# Fitting an Antibody to a Patch Ringed with Charge

How does an antibody cover a greasy patch when charged side chains crowd its edges? That is the problem posed by this site on a bacterial DUF2250 domain-containing protein. Burying nonpolar surface is generally favorable, but burying a charge without a partner is costly.

Target sequence: MRKLTPSERSILDRLIFPESFDVIQEETELAYGELRDDIINLMNSRLIEVVESEQSPKNSIQWFDSDNIKESTYRITKSGIKHMKQVKR

Starting antibody Fv: VH: QVQLQQSGPRLVRPSQTLSLTCAISGDSITSEDYTWSWIRQSPSRGLEWLGRTNPGEGVTNDYAVSVKSRITVNPDTSRNQFTLQLNSVTPEDTALYYCAREVLEIDKFLFDYWGQGTLVTVSS VL: QSALTQPASVSGSPGQSITISCTGTSSDPGVRNLATWYQQHPDKAPKVLLYYVSNRASGVSSRFSGSKSGNTASLTISGLQAEDQADYHCSSLLDINTWVFGGGTKLTVL

Predicted starting complex, target first:
Amino acid sequence: MRKLTPSERSILDRLIFPESFDVIQEETELAYGELRDDIINLMNSRLIEVVESEQSPKNSIQWFDSDNIKESTYRITKSGIKHMKQVKR
Amino acid sequence: QVQLQQSGPRLVRPSQTLSLTCAISGDSITSEDYTWSWIRQSPSRGLEWLGRTNPGEGVTNDYAVSVKSRITVNPDTSRNQFTLQLNSVTPEDTALYYCAREVLEIDKFLFDYWGQGTLVTVSS
Amino acid sequence: QSALTQPASVSGSPGQSITISCTGTSSDPGVRNLATWYQQHPDKAPKVLLYYVSNRASGVSSRFSGSKSGNTASLTISGLQAEDQADYHCSSLLDINTWVFGGGTKLTVL
């Protein structure tokens, strides 16, 4: 398992319920670029996913697009929860 | 059916170590889906989560900040059980101690099975 | 002291509805994940009532319902019955690896 940075861990802890980019940024106080890069890395590791407007919340059917990063809502995945339980500290 | 059976002494003297055991039946302690916790309850502080062990792949433990310097939770996979050790106890550690199975899933964060409870008194 | 605040006691008469609140502070990132309520009768271990804010555990009466607004979760018991006299606890994750409970609420049925 890859090691998570402190900012990545902070992001994952806030995504137990779905949360928007703007709220994540406000609560973590991360700069836009740092949060964007963390989201990309977490998405690529499949530790988070994009949540569609709750019409059809399907964990396996999520689109990722760097142009949509700020407009998206995210949640932790099953892999993300497992990762945090096994590598915390 | 899953059952958690607790055992251990009910009277501990100040400065000594409190030790309790939780034996699991109907499930494996190494199940990937579950984590195993100790929780205590007192009239003044209510329920307090103390710590947990995740003895699946890559054993990990997590502890509450309030007890982190004194607590150890150890799995014993060969006996399908886990233990609590709390060092240097004081009368403030007098409480009803529970073990519990922790569920942490996307839509579900809870303790679904609890042991019967062990009232531990710390007194001279 | 707990990151989750519950009233110490509430009371109601049979047939009434009552609500028990559980409020986190805005400075704790995990307290917004208020998800789980437990019922505890005397000399018994806690039993799950609601999880994920409003989902009832298996066998739990539809008289028990839950909601959340901001940092406050609410447990509502409608059609109050004598058997509902118990302690009620909320819980949340401070983070994925750290649990927190509210101080508990004693419900008295008058």

Every structure here is modelled, and every effect on binding comes from a calculation, not an experiment. Antibody residues carry the prefix VH or VL, and unprefixed residues belong to the target. Numbering runs sequentially along each chain and follows no antibody scheme. Each variant is built on, and compared with, the best design so far, called the incumbent.

## Variant 1

Would aspartate in place of VL Asn33, isoleucine in place of VL Val53 and tyrosine in place of VL Asn97 compromise the antibody's hold? Yes, severely, the prediction says, so the starting design stays.

The original residues respectively touch Ile16, touch Phe17 and hydrogen-bond to the Met84 backbone. The variant yields no trustworthy model of the complex, so no single mutation can be blamed.

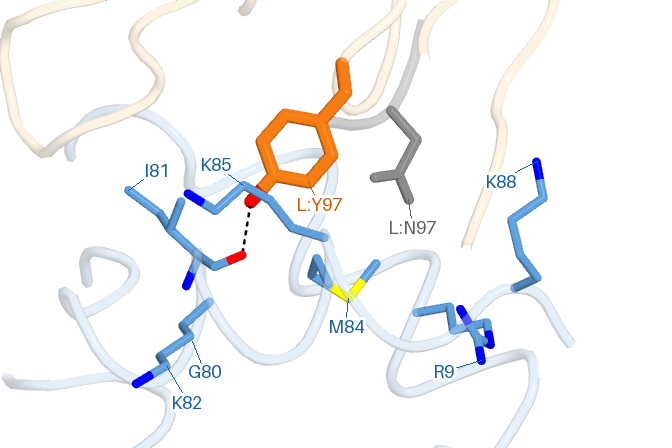
Tyrosine (orange, new) in place of VL Asn97 (gray, old), with target residues including Ile81, Met84 and Lys85 in blue. The close-ups each come from a single predicted structure, whose polar contacts are dashed; the text follows the consensus of the predictions, so the two can differ.

## Variant 2

Should arginine in place of VL Asp95 be considered a gain-of-binding mutation? Yes, it gains predicted binding and gives a new incumbent.

This CDR-L3 aspartate sits against the equally negative Asp13. Arginine touches both Asp13 and Arg14, and the antibody shifts, bringing VL Leu34 onto Phe17. Relieving repulsion between the acids plausibly outweighs putting two positive charges close together.

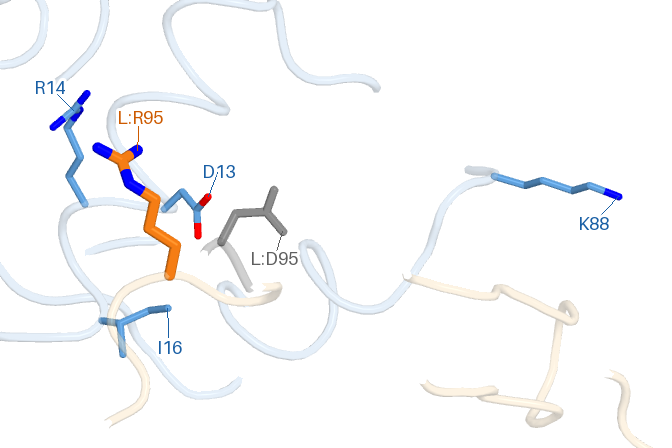
Arginine in place of VL Asp95, with Asp13, Arg14 and Ile16.

## Variant 3

Suppose we skip the variant with tyrosine in place of VH Asn54, asparagine in place of VH Thr60, glutamate in place of VL Asn33 and serine in place of VL Asn97. Would we miss a better binder? Yes, it is predicted to bind better, and all four mutations carry forward.

In CDR-H2, VH Tyr54 lies against Met84 and Lys85, where asparagine only grazed Lys85. VH Asn60 meets Arg9, giving up threonine's bond to the Lys85 backbone. Two previously idle positions engage: VL Glu33 touches Phe17, and VL Ser97 hydrogen-bonds to Asp13 through both backbone and hydroxyl. The pose also moves, so the credit cannot be divided.

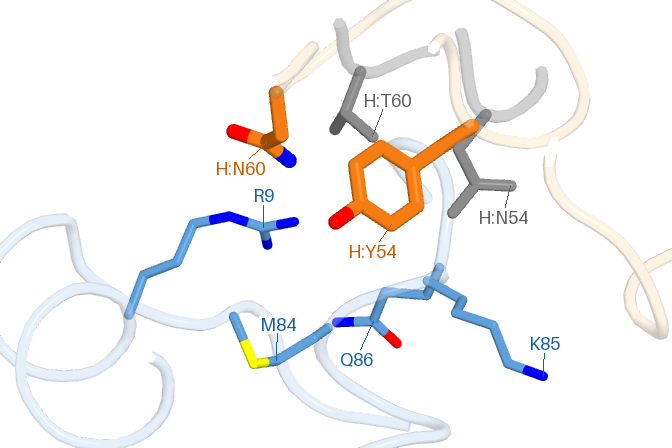
Asparagine in place of VH Thr60 and tyrosine in place of VH Asn54, with Arg9, Met84 and Lys85, the old binder overlaid on the new pose.

## Variant 4

What is the binding outcome of tyrosine in place of VH Thr35, alanine in place of VH Gly56 and leucine in place of VH Ile106? A predicted improvement, making this the incumbent.

VH Tyr35 keeps threonine's contact with Lys85, while VH Ala56 has no lasting partner. In CDR-H3, VH Leu106 retains Ile81, trades Lys78 for Arg75 and Ile76, and bonds to Arg75 through its backbone. As the antibody resettles, VH Asn60 hydrogen-bonds to the backbone of Met84, Lys85 and Gln86, so part of the gain may be indirect.

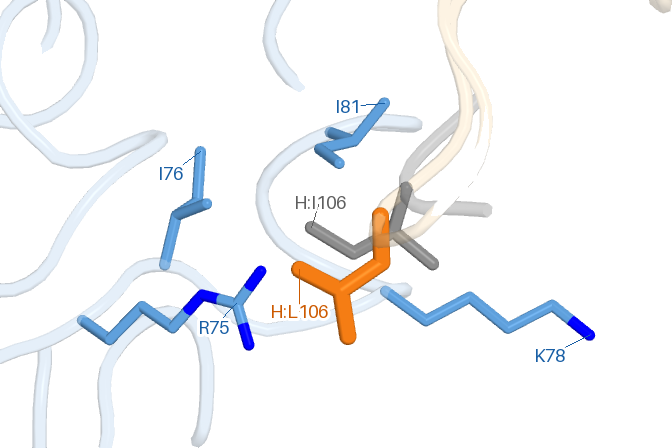
Leucine in place of VH Ile106, with Arg75, Ile76, Lys78 and Ile81.

## Variant 5

With glycine in place of VH Glu57, would the antibody lose grip? No, its modelled grip is about the same, and the incumbent stays.

This CDR-H2 glutamate only brushes Val87, so there seems little to lose. A hydrogen bond from the VH Glu32 backbone to Lys85 also disappears without evident cost.

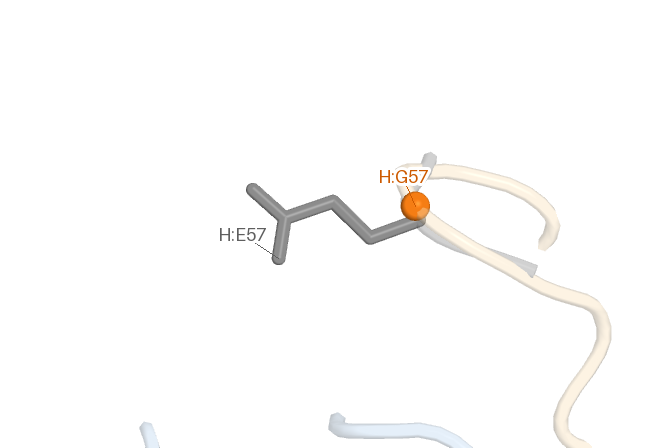
Glycine in place of VH Glu57, with no target residue near enough to draw.

## Variant 6

Would tyrosine in place of VH Asn60, tyrosine in place of VL Arg32 and asparagine in place of VL Leu94 weaken the hold? Yes, the computed hold is far weaker, and none is kept.

VL Leu94 has no regular partner, but the other mutations remove the amide that bonds to the target's backbone and a salt bridge to Glu19. Either loss could matter, though no reliable pose emerges to show it.

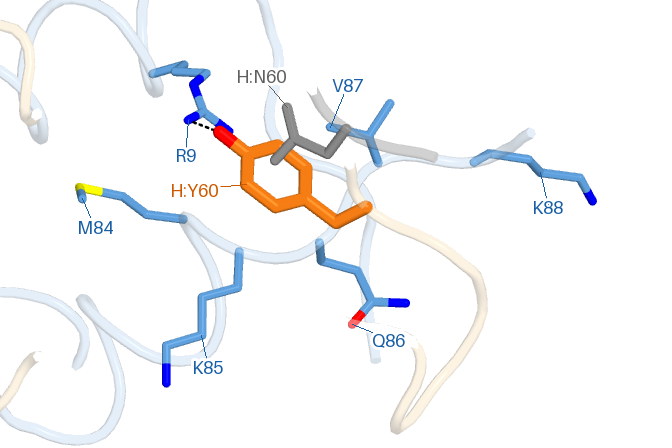
Tyrosine in place of VH Asn60, with Met84, Lys85, Gln86 and Lys88.

## Variant 7

Does isoleucine in place of VH Leu106 count as a gain in binding? No, it is predicted to be neutral, so leucine remains.

Isoleucine keeps the backbone bond to Arg75 and the packing against Ile76 and Ile81. Either branched hydrocarbon apparently serves, which suggests that leucine alone does not explain variant 4.

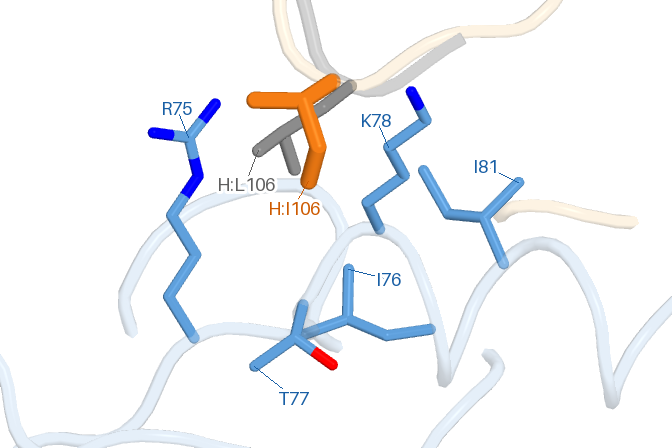
Isoleucine in place of VH Leu106, with Arg75, Ile76 and Ile81.

## Variant 8

Would we miss a better binder by passing over glycine in place of VH Ala56, serine in place of VH Gly58 and asparagine in place of VL Arg95? No, predicted binding declines, so the set is dropped.

VH Gly56 stays unengaged, and VH Ser58 reaches Lys88. VL Asn95 hydrogen-bonds to Asp13 but leaves Arg14, while VH Asn60 exchanges its Gln86 contacts for a bond to Val87. New hydrogen bonds need not add up to a gain.

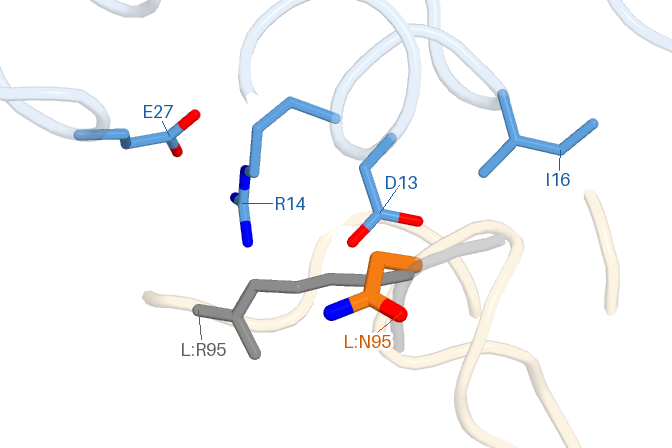
Asparagine in place of VL Arg95, with Asp13 and Arg14.

## Variant 9

What happens to binding with isoleucine in place of VH Glu57, tyrosine in place of VH Val59, tryptophan in place of VL Leu94 and valine in place of VL Ile96? A large predicted reduction, which leaves the incumbent standing.

The first three new side chains merely skim the target. The shorter VL Val96 keeps its bonds to Asp13 but no longer reaches Ile76, and VH Asn60 lets go of Gln86 and Lys88. Thinner packing and lost polar contacts may both contribute.

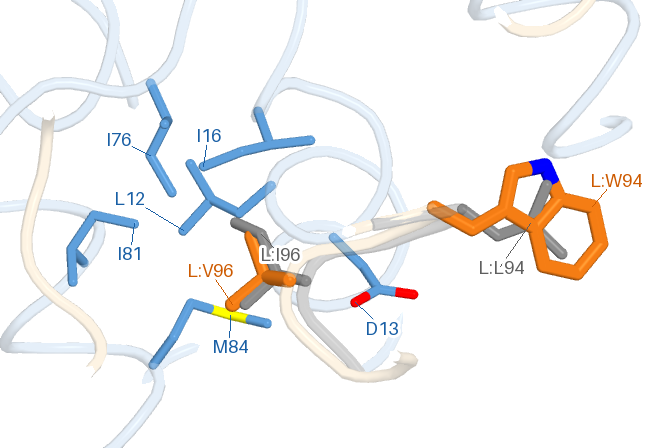
Valine in place of VL Ile96 and tryptophan in place of VL Leu94, with Asp13, Ile16, Ile76 and Met84.

## Variant 10

Given phenylalanine in place of VL Gly30, aspartate in place of VL Leu94 and glutamate in place of VL Arg95, would the antibody lose grip? Yes, its grip is expected to loosen greatly, and the variant is discarded.

VL Phe30 settles against Phe17, VL Asp94 finds no partner, and VL Glu95 touches Arg14 but loses Asp13. Adding two acids to the loop that binds Asp13 may revive the repulsion suspected in variant 2, although this combination cannot isolate it.

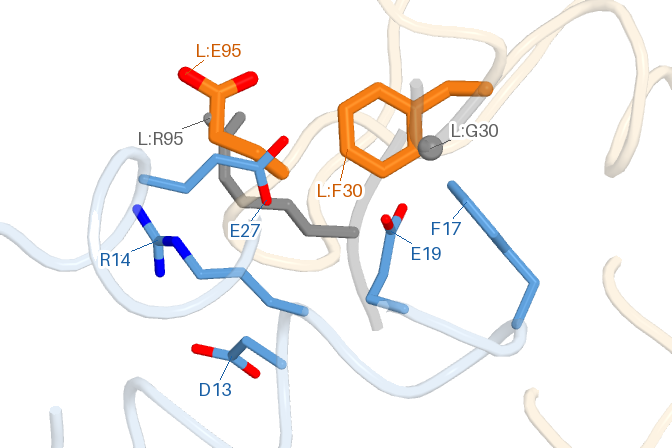
Glutamate in place of VL Arg95 and phenylalanine in place of VL Gly30, with Asp13, Arg14 and Phe17.

## Variant 11

Is arginine in place of VH Glu57 likely to compromise the hold? Yes, the modelled hold weakens, so glutamate stays.

Arginine makes no stable contact, and neither does the harmless glycine of variant 5, so local contacts do not explain this. The effect may be indirect, since VL Arg32 loses its salt bridge to Glu19 and VL Leu34 leaves Phe17.

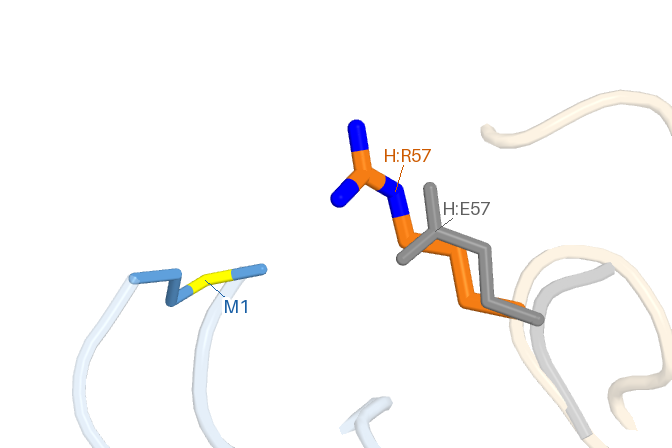
Arginine in place of VH Glu57, with Met1.

## Variant 12

Do leucine in place of VH Glu57, tryptophan in place of VH Asn60 and tyrosine in place of VH Asp107 make a gain-of-binding variant? No, it loses predicted binding and is set aside.

VH Leu57 gains contact with Gln86. VH Trp60 rests against Arg9 and Val87 but makes none of asparagine's hydrogen bonds, and VH Tyr107 replaces a salt bridge to Arg75 with a hydrogen bond. The neighboring VH Asn61 and VH Asp62 also lose their bonds to Lys88. Bulk seems a poor substitute for these polar pairings.

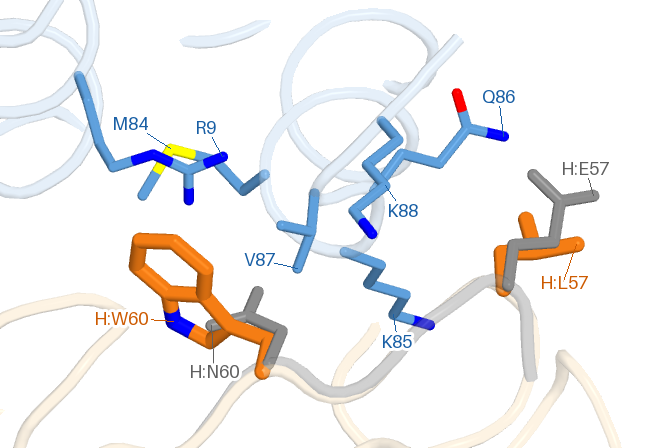
Tryptophan in place of VH Asn60 and leucine in place of VH Glu57, with Arg9, Gln86, Val87 and Lys88.

## Variant 13

Consider glutamate in place of VH Tyr35, tyrosine in place of VH Glu57, alanine in place of VL Arg32 and lysine in place of VL Ser97. Would omitting this variant cost us a better binder? No, computed binding falls steeply, and it is dropped.

The mutations remove a ring against Lys85, a glancing contact with Val87, the charge paired with Glu19 and a hydroxyl bonded to Asp13. Without a dependable pose, their separate effects are unknown.

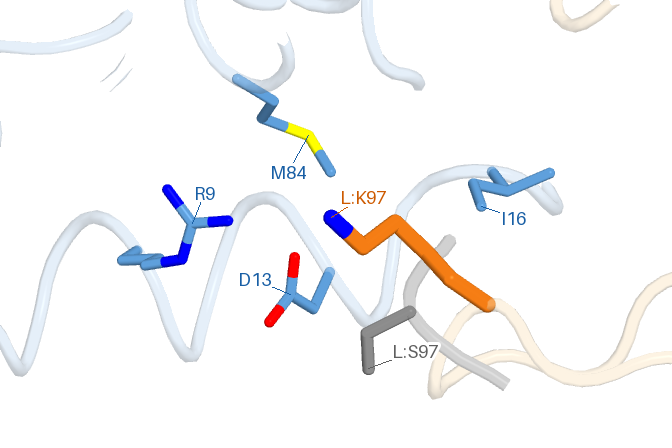
Lysine in place of VL Ser97, with Arg9, Asp13, Ile16 and Met84.

## Variant 14

How does binding respond to phenylalanine in place of VL Ile96? No meaningful shift is predicted, so isoleucine stays.

The ring preserves packing against Ile16, Ile76 and Met84 and adds Ile81, while the backbone still bonds to Asp13. This hydrophobic patch appears to accept extra bulk without rewarding it.

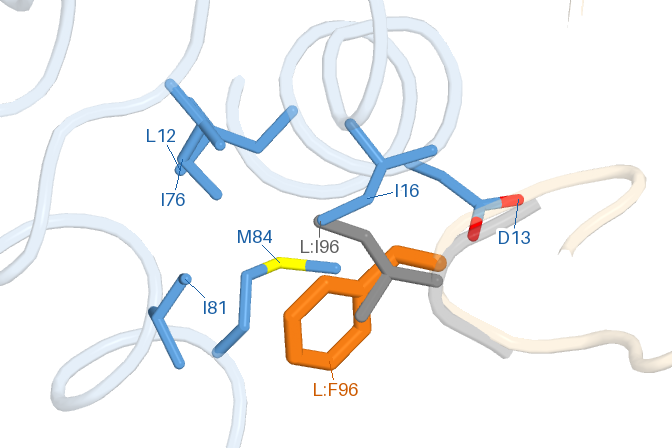
Phenylalanine in place of VL Ile96, with Asp13, Ile16, Ile76, Ile81 and Met84.

## Variant 15

Would the grip loosen with glutamine in place of VH Leu106, tyrosine in place of VL Leu94 and phenylalanine in place of VL Ile96? Yes, it is predicted to loosen, and the incumbent remains.

VH Gln106 bonds to the Ile76 backbone but gives up leucine's packing. VL Tyr94 only grazes Phe17, and VL Phe96 now touches Ile81 instead of Ile76. Since phenylalanine alone is neutral, the polar glutamine is a reasonable suspect, though the Glu19 salt bridge is lost too.

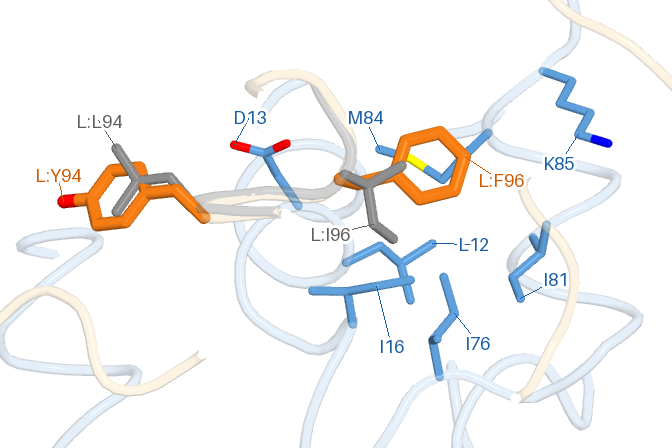
Phenylalanine in place of VL Ile96 and tyrosine in place of VL Leu94, with Asp13, Ile16, Ile81 and Met84.

## What this target wants

The best design overall is variant 4, which includes the mutations of variants 2 and 3. It is predicted to bind far better than the start, with a confidently modelled interface.

Final sequence: VH: QVQLQQSGPRLVRPSQTLSLTCAISGDSITSEDYYWSWIRQSPSRGLEWLGRTYPAEGVNNDYAVSVKSRITVNPDTSRNQFTLQLNSVTPEDTALYYCAREVLELDKFLFDYWGQGTLVTVSS VL: QSALTQPASVSGSPGQSITISCTGTSSDPGVRELATWYQQHPDKAPKVLLYYVSNRASGVSSRFSGSKSGNTASLTISGLQAEDQADYHCSSLLRISTWVFGGGTKLTVL

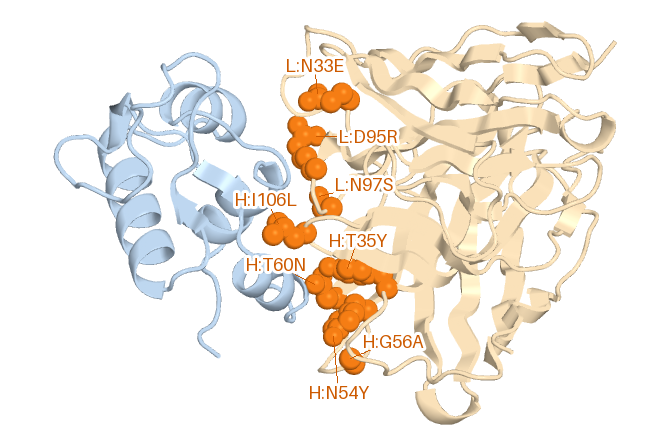
The final complex, with the target pale blue, the antibody pale orange and side chains that differ from the start as orange spheres.

The predictions favor substantial nonpolar side chains over the patch formed by Ile16, Ile76, Ile81 and Met84: isoleucine or phenylalanine at VL position 96, and leucine or isoleucine at VH position 106. VL Leu34 and VH Phe109 cover Phe17, while VH Tyr35 and VH Tyr54 lie against Lys85.

Around that patch, they favor matched polar partners. VL Ser97 and the VL Ile96 backbone bond to Asp13, with arginine preferred at VL position 95. The small amide of VH Asn60 engages the backbone from Met84 to Gln86. Salt bridges join VL Arg32 to Glu19, VL Asp28 to Arg14, VH Asp107 to Arg75 and VH Asp62 to Lys88.

Single mutations argue against aspartate at VL position 95 and arginine at VH position 57. With less certainty, because the mutations come in groups, the predictions also disfavor large rings at VH position 60, a polar side chain at VH position 106, a smaller one at VL position 96 and the loss of VL Arg32.